# Side-chain swaps in an antibody Fv against TonB

The target is the energy transducer TonB from *Xanthocytophaga flavus*, possibly a single domain of it.

Target sequence: MPEFPGGVQAMHSFFKKNLQWPSNKTDIGGVVFVNFLIKPDGSIVEPGIAKGLTPDFDAEAIRVIKLMPNWIYPENPDETQLQGMRCSLPIRFSQK

Starting Fv (H: marks heavy-chain residues, L: light-chain residues and no prefix the target's, each chain numbered sequentially): VH: QVQLKESGPGLVQPSQTLSLTCTVSGFSLTNYDVNWVRQATGRGLEWMGGVTSKGSTYYNSALKSRLTITRDTSKSQVFLKMHSLQSEDTATYYCARIIPMYSTPNGRIDAWGQGTTVTVSS VL: DIQMTQSPASLSASLGETVTIECRASEDLDEYVAWYQQKPGKSPQLLIYNGVLLHTGVPSRFSGSGSGTQYSLKINSLQSEDVASYFCQHYDNGVVTFGGGTKLELK

Structure prediction before any mutation:
């Protein structure tokens, strides 16, 4: 299975650093569920909304997904991994 | 086609060792986690343990003193050994495939074997 | 270790009713909850993952919700094929935790 470079802590740091609160005035956060395809070279394509929150939060989630570094496949990928792997992630928007 | 099939003895005696085999097809053990889950009649699901795609093993703390999970990736088989069987170990034993996402706790079981019933009798 | 408590342990409902099954965790699961349906005599099957996402082929009358330590599975317009036991689940780094299960029966 492909992994974010540096693992879960690196991925959390990446989102903490790059997620921005949308410029609307709402204080209500929530979770946007995104999906994307991880190609065999680790590049991220086909970013989409699996379950949205609002257009502004959804757009920000997509923006940050597009900023992700290439993910890392194991050295001996199987036939399924050579086709690319679809991933879903919850993207949490909170004031903290 | 992804398939998992459990095999082993259906009847064992108390204090003996249970040996079960999960034979998988349609995927490589080096890319998915395989876990053992058991269920006594009329009871819930009890996770027993598993082996990750990278070969690490994890066990239910209540069972770990008597449970060993191993695999042979070239034969597409995962093995369960559990010693010191007692009547409360009577259950249906399942093997199951987890889609792990090591960067997130997004692991879920997307394929189950049909299960094998093990009865521990005197 | 994470503890997951389901409620109710059993329930009876009529065809066409809406039912809700609850799962409470001992710590924040960050929406990483899966739900399984187990029909009598069969292996469990995945219904919901990431707390809210339907697995392929699952009817839209099933829905998941929740955050933090509280998660719910809802079945709208109950049908006879929904007679089953339902389990919530969390996965963290090789370790699987199941809720105690909820047995759903028709009245």
């Amino acid at each position: 299975m492909p992994e974010f470079p540096g693992g879960v802590q690196a991925m959390h740091s990446f989102f903490k650093k790059n997620l921005q609160w949308p410029s609307n005035k709402t204080d209500i956060g929530g979770v946007v569920f995104v999906n994307f395809l991880i190609k065999p070279d680790g590049s991220i394509v086909e970013p989409g909304i699996a379950k949205g929150l609002t257009p502004d939060f959804d757009a920000e989630a997509i923006r940050v997904i597009k900023l992700m570094p290439n993910w890392i496949y194991p050295e001996n990928p199987d036939e399924t991994q050579l086709q690319g792997m679809r991933c879903s992630l919850p993207i949490r928007f909170s004031q903290k | 086609q992804v398939q998992l099939k459990e095999s082993g003895p259906g009847l064992v005696q108390p204090s003996q060792t249970l040996s079960l085999t999960c034979t998988v097809s349609g995927f490589s053990l080096t890319n998915y986690d395989v876990n053992w889950v058991r269920q006594a009649t009329g009871r819930g699901l009890e996770w027993m343990g598993g082996v990750t795609s990278k070969g690490s093993t994890y066990y239910n703390s209540a069972l770990k003193s008597r449970l060993t999970i191993t695999r042979d990736t070239s034969k597409s088989q995962v093995f369960l050994k559990m010693h010191s069987l007692q009547s409360e170990d009577t259950a249906t034993y399942y093997c199951a495939r987890i889609i792990p996402m090591y960067s997130t706790p997004n692991g879920r079981i997307d394929a189950w074997g049909q299960g094998t019933t093990v009865t521990v009798s005197s | 270790d994470i503890q997951m408590t389901q409620s109710p342990a059993s329930l009876s409902a009529s065809l066409g009713e809406t039912v809700t099954i609850e799962c409470r965790a001992s710590e924040d699961l960050d929406e990483y909850v899966a739900w399984y349906q187990q029909k009598p005599g069969k292996s469990p099957q995945l219904l919901i993952y990431n707390g809210v996402l339907l697995h392929t082929g699952v009817p839209s009358r099933f829905s998941g919700s929740g955050s933090g330590t509280q998660y719910s599975l809802k079945i709208n317009s109950l049908q006879s094929e929904d007679v089953a036991s339902y389990f919530c689940q969390h996965y963290d780094n090789g370790v699987v935790t199941f809720g105690g299960g909820t047995k759903l029966e028709l009245k």

All structures and binding effects here are computed, not measured.

## Variant 1: H:Lys54→His, H:Asn106→Thr

How do these swaps in CDR-H2 and CDR-H3 compare with the starting design, the first baseline?

Result: The variant ranks far worse. In the baseline, H:Lys54 forms a salt bridge with Glu3, and H:Asn106 hydrogen-bonds to the Ser88 backbone. Histidine, shorter and mostly uncharged, probably replaces lysine poorly, but the variant cannot be placed reliably on the target.

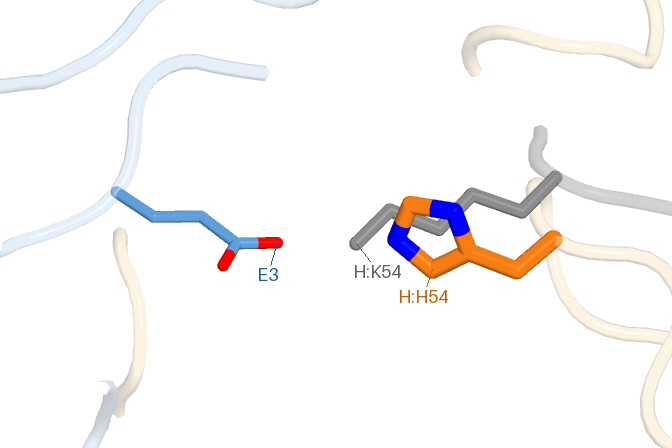
H:Lys54→His near Glu3, with the old side chain gray, the new one orange and the target blue. Here and below, any dashes link polar atoms that lie close in one sampled model; the text goes by what most predictions agree on, which may be fewer bonds.

## Variant 2: H:Tyr32→Leu, L:Asp30→Phe, L:Tyr32→Phe

What happens when CDR-H1 and CDR-L1 become more hydrophobic?

Result: Predicted affinity is much lower. The swaps remove L:Asp30's salt bridge with Arg92, the hydroxyl of L:Tyr32, which rests on Pro90, and the H:Tyr32 ring, which grazes Met1 and Asp78. With the new binding mode uncertain, no single swap can be blamed.

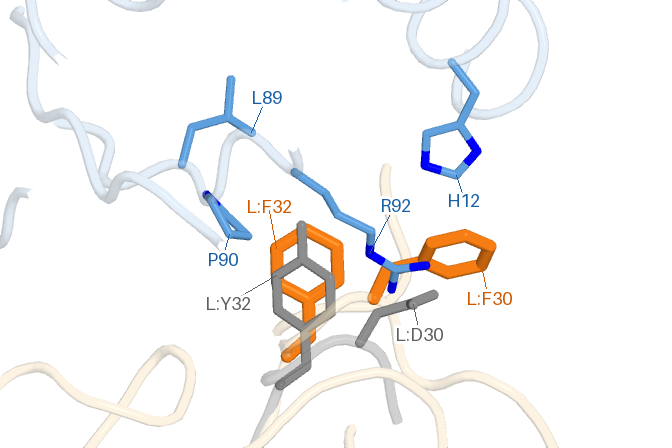
L:Asp30→Phe and L:Tyr32→Phe with His12, Leu89, Pro90 and Arg92.

## Variant 3: H:Ser53→Tyr, H:Lys54→Arg, H:Tyr102→Gly

What follows from adding a ring and an arginine to CDR-H2 while removing a ring from CDR-H3?

Result: This is a predicted gain, and all three swaps enter the baseline. H:Tyr53 hydrogen-bonds to Glu3, where serine made no lasting contact, and H:Arg54 preserves the salt bridge. H:Gly102 trades tyrosine's packing against Met1 and Glu3 for a backbone-to-backbone hydrogen bond with Pro2. Shedding the ring may let the loop approach more closely, though the credit is shared.

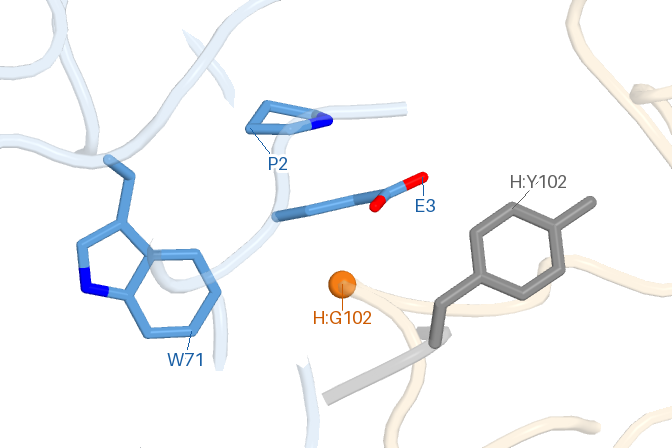
H:Tyr102→Gly near Pro2, Glu3 and Trp71, with the old binder laid onto the new pose.

## Variant 4: H:Asn31→Ser, L:Asn50→Val, L:Val52→Leu

What is the effect of shortening a CDR-H1 side chain and making CDR-L2 greasier?

Result: The combination is predicted to be strongly deleterious. In the baseline, H:Asn31 hydrogen-bonds to Gln81, L:Asn50 touches Phe33 and hydrogen-bonds to the Ser88 backbone, and L:Val52 lies against Phe33 and Lys51. Valine's side chain cannot hydrogen-bond and leucine may crowd its site, but no dependable model of the complex confirms this.

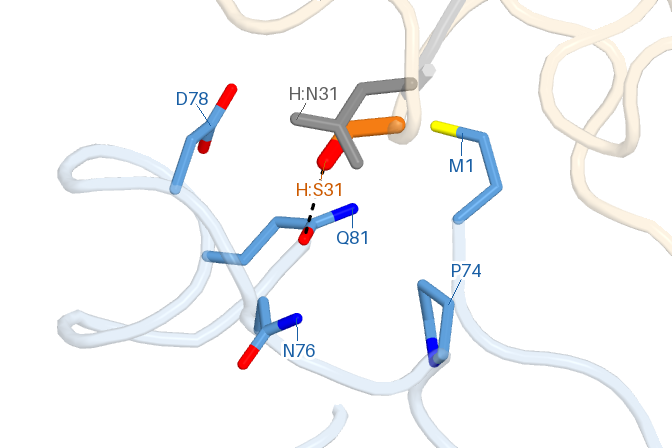
H:Asn31→Ser with Met1, Pro74, Asn76, Asp78 and Gln81.

## Variant 5: H:Tyr32→Phe, L:Tyr32→Pro, L:Tyr49→Asn

How does the design respond to replacing these tyrosines in CDR-H1, CDR-L1 and the light framework?

Result: It ranks far worse. Beforehand, H:Tyr32 meets Met1, L:Tyr32 covers Pro90 and L:Tyr49 only brushes Ser88. Proline removes an aromatic face and could distort CDR-L1, although the variant's placement is too uncertain to tell.

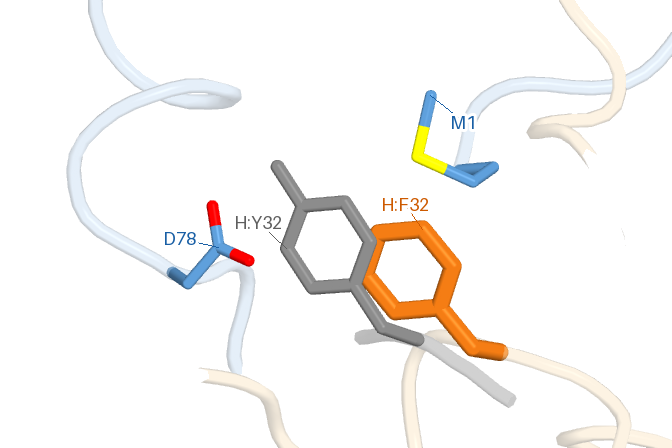
H:Tyr32→Phe with Met1 and Asp78.

## Variant 6: H:Tyr53→Ile, H:Ser103→Gly, L:Tyr32→Ala

What do smaller side chains in CDR-H2, CDR-H3 and CDR-L1 do?

Result: A large predicted loss follows. H:Ile53 touches Met1 but cannot keep the hydrogen bond to Glu3, and H:Gly103, like serine, makes only glancing contact. L:Ala32 no longer reaches Pro90, though H:Pro105 moves against it. H:Thr104 also leaves Met11, and L:Glu31 leaves Val31. The missing tyrosines are plausible causes.

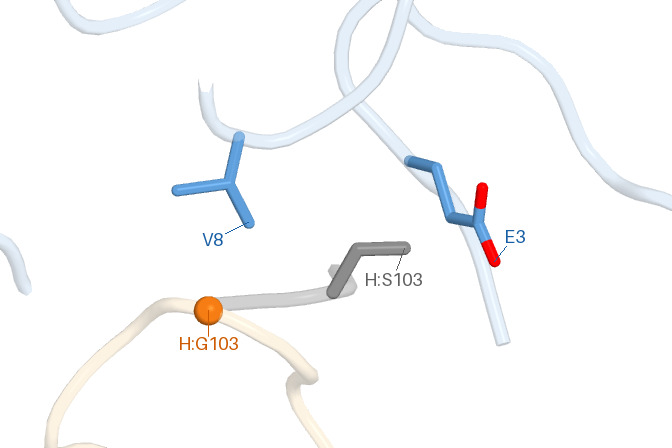
H:Ser103→Gly with Glu3 and Val8.

## Variant 7: H:Tyr53→Arg, H:Arg54→Asn, H:Gly102→Arg

What if CDR-H2's arginine shifts by one position and CDR-H3 receives another?

Result: Predicted affinity falls sharply. The swaps replace both CDR-H2 partners of Glu3 and put a long side chain where glycine bonds to the Pro2 backbone. No trustworthy pose emerges, but positive charge in the neighborhood appears insufficient by itself.

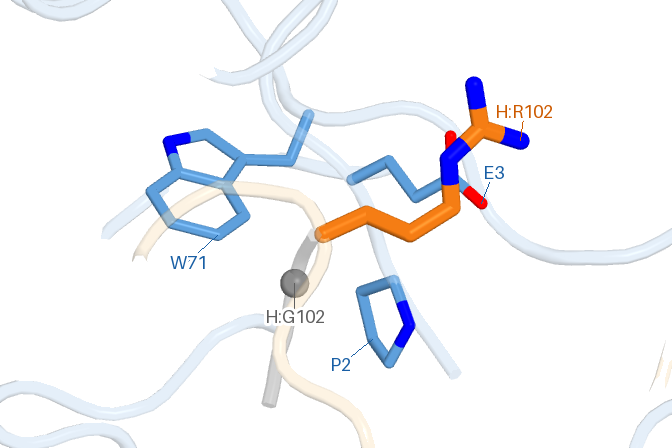
H:Gly102→Arg near Pro2, Glu3 and Trp71, with the variant laid onto the earlier design's pose.

## Variant 8: H:Asn31→Gly, H:Asn106→Asp

How does replacing an asparagine in each of CDR-H1 and CDR-H3 turn out?

Result: The pair is predicted to be harmful. H:Gly31 gives up the hydrogen bond and packing with Gln81, and H:Asp106 loses the bond to the Ser88 backbone, perhaps because aspartate lacks asparagine's donor group. H:Thr104 leaves Met11 and joins H:Ser103 against Trp71, which apparently does not compensate.

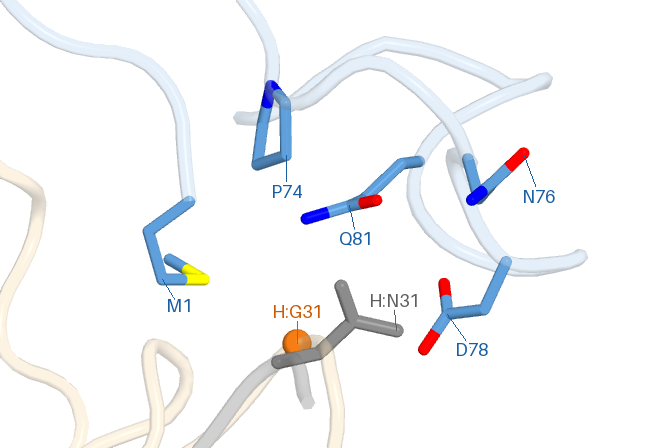
H:Asn31→Gly with Met1, Pro74, Asn76, Asp78 and Gln81.

## Variant 9: H:Pro105→Ala, H:Asn106→Thr, L:Asp92→Tyr

What comes of altering CDR-H3 while exchanging a CDR-L3 charge for a ring?

Result: The variant ranks better and becomes the baseline. H:Ala105 and L:Tyr92 both settle against Val8, which proline only skimmed and aspartate did not engage, and L:Tyr32 gains a hydrogen bond to His12. Covering this helix with nonpolar surface seems to outweigh losing the H:Asn106–Ser88 bond and the H:Thr104–Met11 contact. Since threonine is accommodated here, suspicion in variant 1 shifts toward H:His54.

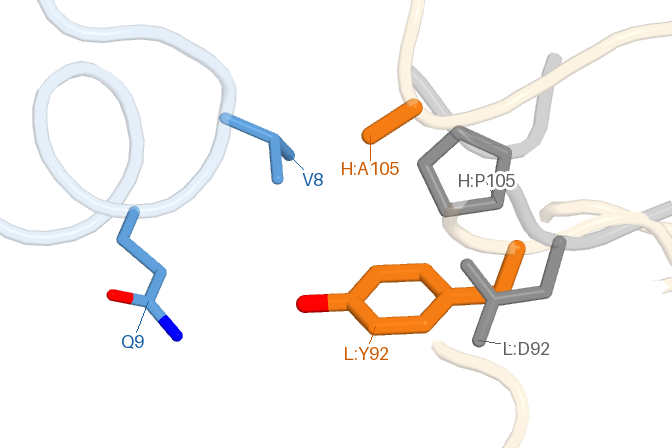
L:Asp92→Tyr and H:Pro105→Ala with Val8 and Gln9.

## Variant 10: H:Ser103→Thr, L:Leu53→Ile

How do these conservative swaps in CDR-H3 and CDR-L2 fare?

Result: Predicted affinity is lower. H:Thr103 keeps serine's contacts with Val8 and Met11, but L:Ile53 has little of leucine's packing against Ala50. The L:Tyr32–His12 hydrogen bond disappears, while H:Asn31 picks up Asp78. Branching near the backbone may spoil the fit at either site.

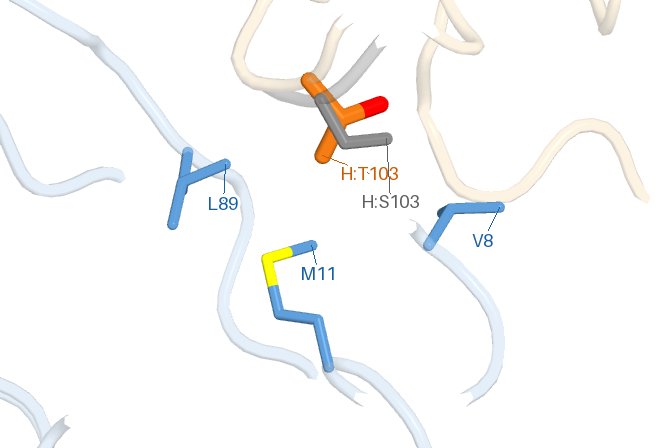
H:Ser103→Thr with Val8, Met11 and Leu89.

## Variant 11: H:Arg108→Asp, L:Asp30→Tyr

What does a charge reversal in CDR-H3 do alongside a new ring in CDR-L1?

Result: The swaps are predicted to be beneficial, and both join the baseline. L:Asp30 by now only skirts His12, Pro90 and Arg92, whereas tyrosine lies against Arg92, whose flat guanidinium group suits an aromatic partner. H:Tyr32 shifts from Met1 to Gln81. Neither residue at H:108 engages the target steadily, so contacts do not explain any contribution it makes.

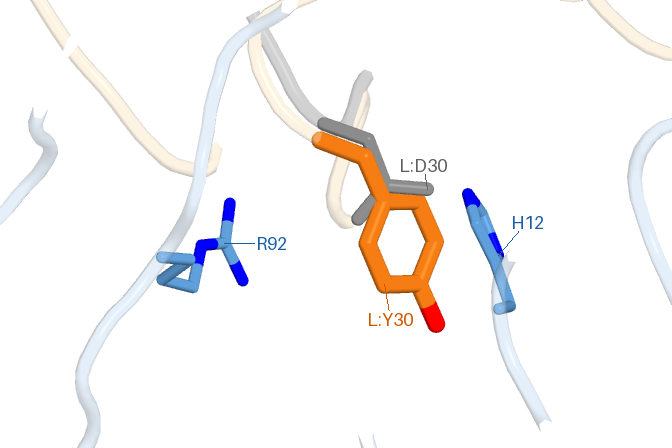
L:Asp30→Tyr with His12 and Arg92.

## Variant 12: H:Tyr53→Ser, H:Pro100→Ile, L:Tyr30→Asp

What happens when two positions revert to their starting residues and CDR-H3 receives an isoleucine?

Result: The design ranks worse. H:Ser53 abandons Glu3 and Pro74, and H:Ile100 loses proline's contact with Met1. H:Asn31's hydrogen bond to Gln81 and H:Tyr32's packing there also go. L:Asp30 forms a salt bridge with Arg92 and touches His12, seemingly too little to offset the heavy-chain losses.

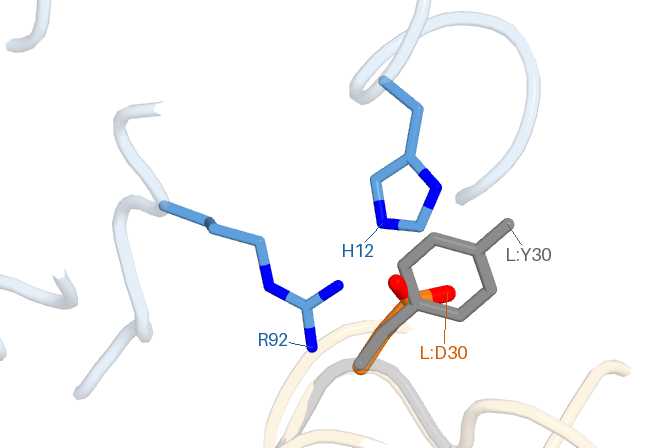
L:Tyr30→Asp with His12 and Arg92.

## Variant 13: H:Arg54→Leu, H:Met101→Pro, L:Tyr92→Leu

How do nonpolar replacements in CDR-H2, CDR-H3 and CDR-L3 compare?

Result: They are predicted to be very harmful. H:Leu54 forfeits the salt bridge with Glu3, H:Pro101 loses a faint contact with Ser88, and L:Leu92 holds Val8 but not His12. H:Tyr32 also parts from Gln81. Every variant lacking a basic residue at H:54 shows a large predicted loss, suggesting that the charge matters, although other swaps always accompany its removal.

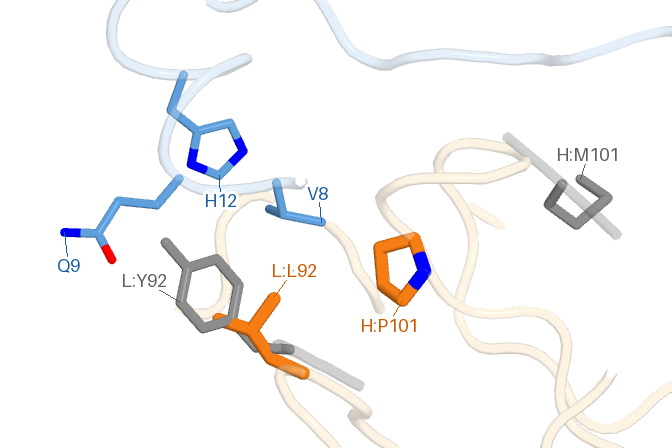
L:Tyr92→Leu and H:Met101→Pro with Val8, Gln9 and His12.

## Variant 14: H:Ser103→Leu, H:Thr106→Pro, L:Glu31→Tyr

What is the outcome of a more hydrophobic CDR-H3 and another tyrosine in CDR-L1?

Result: The set is predicted to be about neutral, so the baseline stays. H:Leu103 contacts Met1 and Cys87 instead of Met11, and H:Pro106 grazes Thr80, Gln83 and Gly84. L:Tyr31 retains packing against Val31, Phe33 and Pro90 but drops the salt bridge with Arg92. New contacts may balance the losses: H:Tyr32 meets Met1, H:Met101 meets Val8, and H:Thr104 forms a backbone hydrogen bond with Arg86.

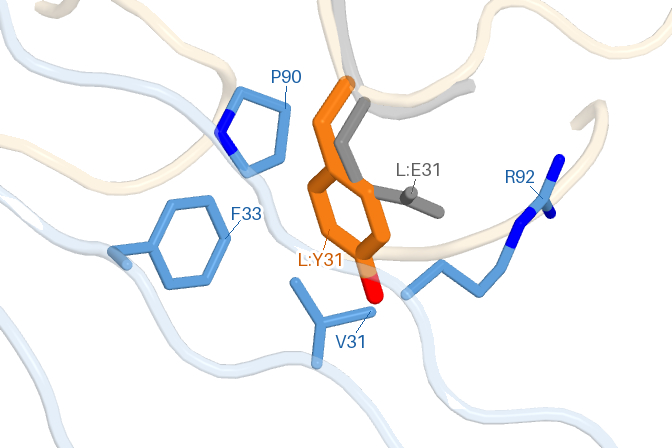
L:Glu31→Tyr with Val31, Phe33, Pro90 and Arg92.

## Variant 15: H:Ser103→Leu, L:Tyr32→Phe, L:Asn93→Asp

How does the same leucine behave with swaps in CDR-L1 and CDR-L3?

Result: Predicted affinity is essentially unchanged, and the baseline stands. CDR-H3 rearranges as in variant 14, pointing to the shared H:Leu103 as the likely cause. L:Phe32 loses His12 but keeps Pro90 and adds Leu89, so tyrosine's hydroxyl seems dispensable in this setting. L:Asp93 gives up only fleeting contacts with Val8 and Gln9.

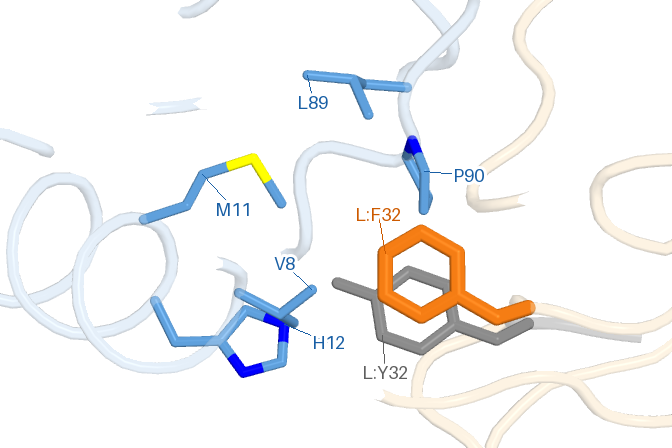
L:Tyr32→Phe with Val8, Met11, His12, Leu89 and Pro90.

## The resulting design

Variant 11 is the best overall, ranking far better than the start, with a confidently modelled interface. It carries the swaps of variants 3, 9 and 11.

Final sequence: VH: QVQLKESGPGLVQPSQTLSLTCTVSGFSLTNYDVNWVRQATGRGLEWMGGVTYRGSTYYNSALKSRLTITRDTSKSQVFLKMHSLQSEDTATYYCARIIPMGSTATGDIDAWGQGTTVTVSS VL: DIQMTQSPASLSASLGETVTIECRASEDLYEYVAWYQQKPGKSPQLLIYNGVLLHTGVPSRFSGSGSGTQYSLKINSLQSEDVASYFCQHYYNGVVTFGGGTKLELK

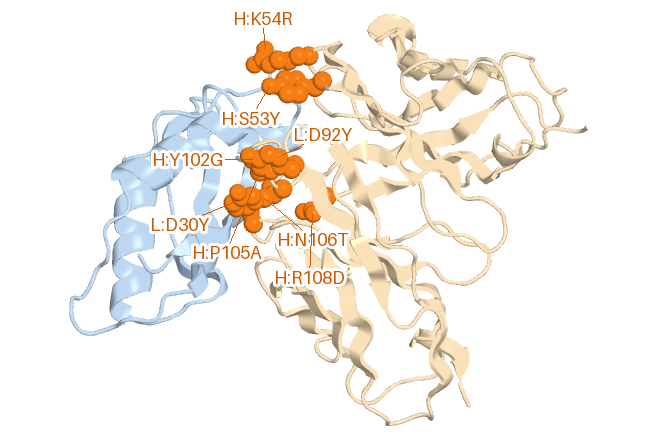
The final complex, with the target pale blue, the binder pale orange and side chains that differ from the start as orange spheres.

## What the predictions favor

Around Glu3, the predictions favor a hydrogen-bonding tyrosine at H:53 and a basic residue at H:54, with glycine at H:102 beside Pro2 and proline at H:100 against Met1. Gln81 suits the amide of H:Asn31 and the ring of H:Tyr32. The helix bearing Val8 and His12 suits a small nonpolar residue at H:105 and tyrosine at L:92.

Along the target's strands, the favored arrangement puts an aromatic ring at L:32 over Pro90 and surrounds Arg92 with L:Tyr30 and the acidic L:Asp28 and L:Glu31. L:Asn50 bonds to the Ser88 backbone, L:Val52 covers Phe33 and L:Leu53 meets Ala50.

The predictions argue against neutralizing H:54, shrinking H:Asn31, removing the rings at H:53 or L:32, and reshaping CDR-L2. Because every variant combines swaps, these preferences for individual positions remain inferences.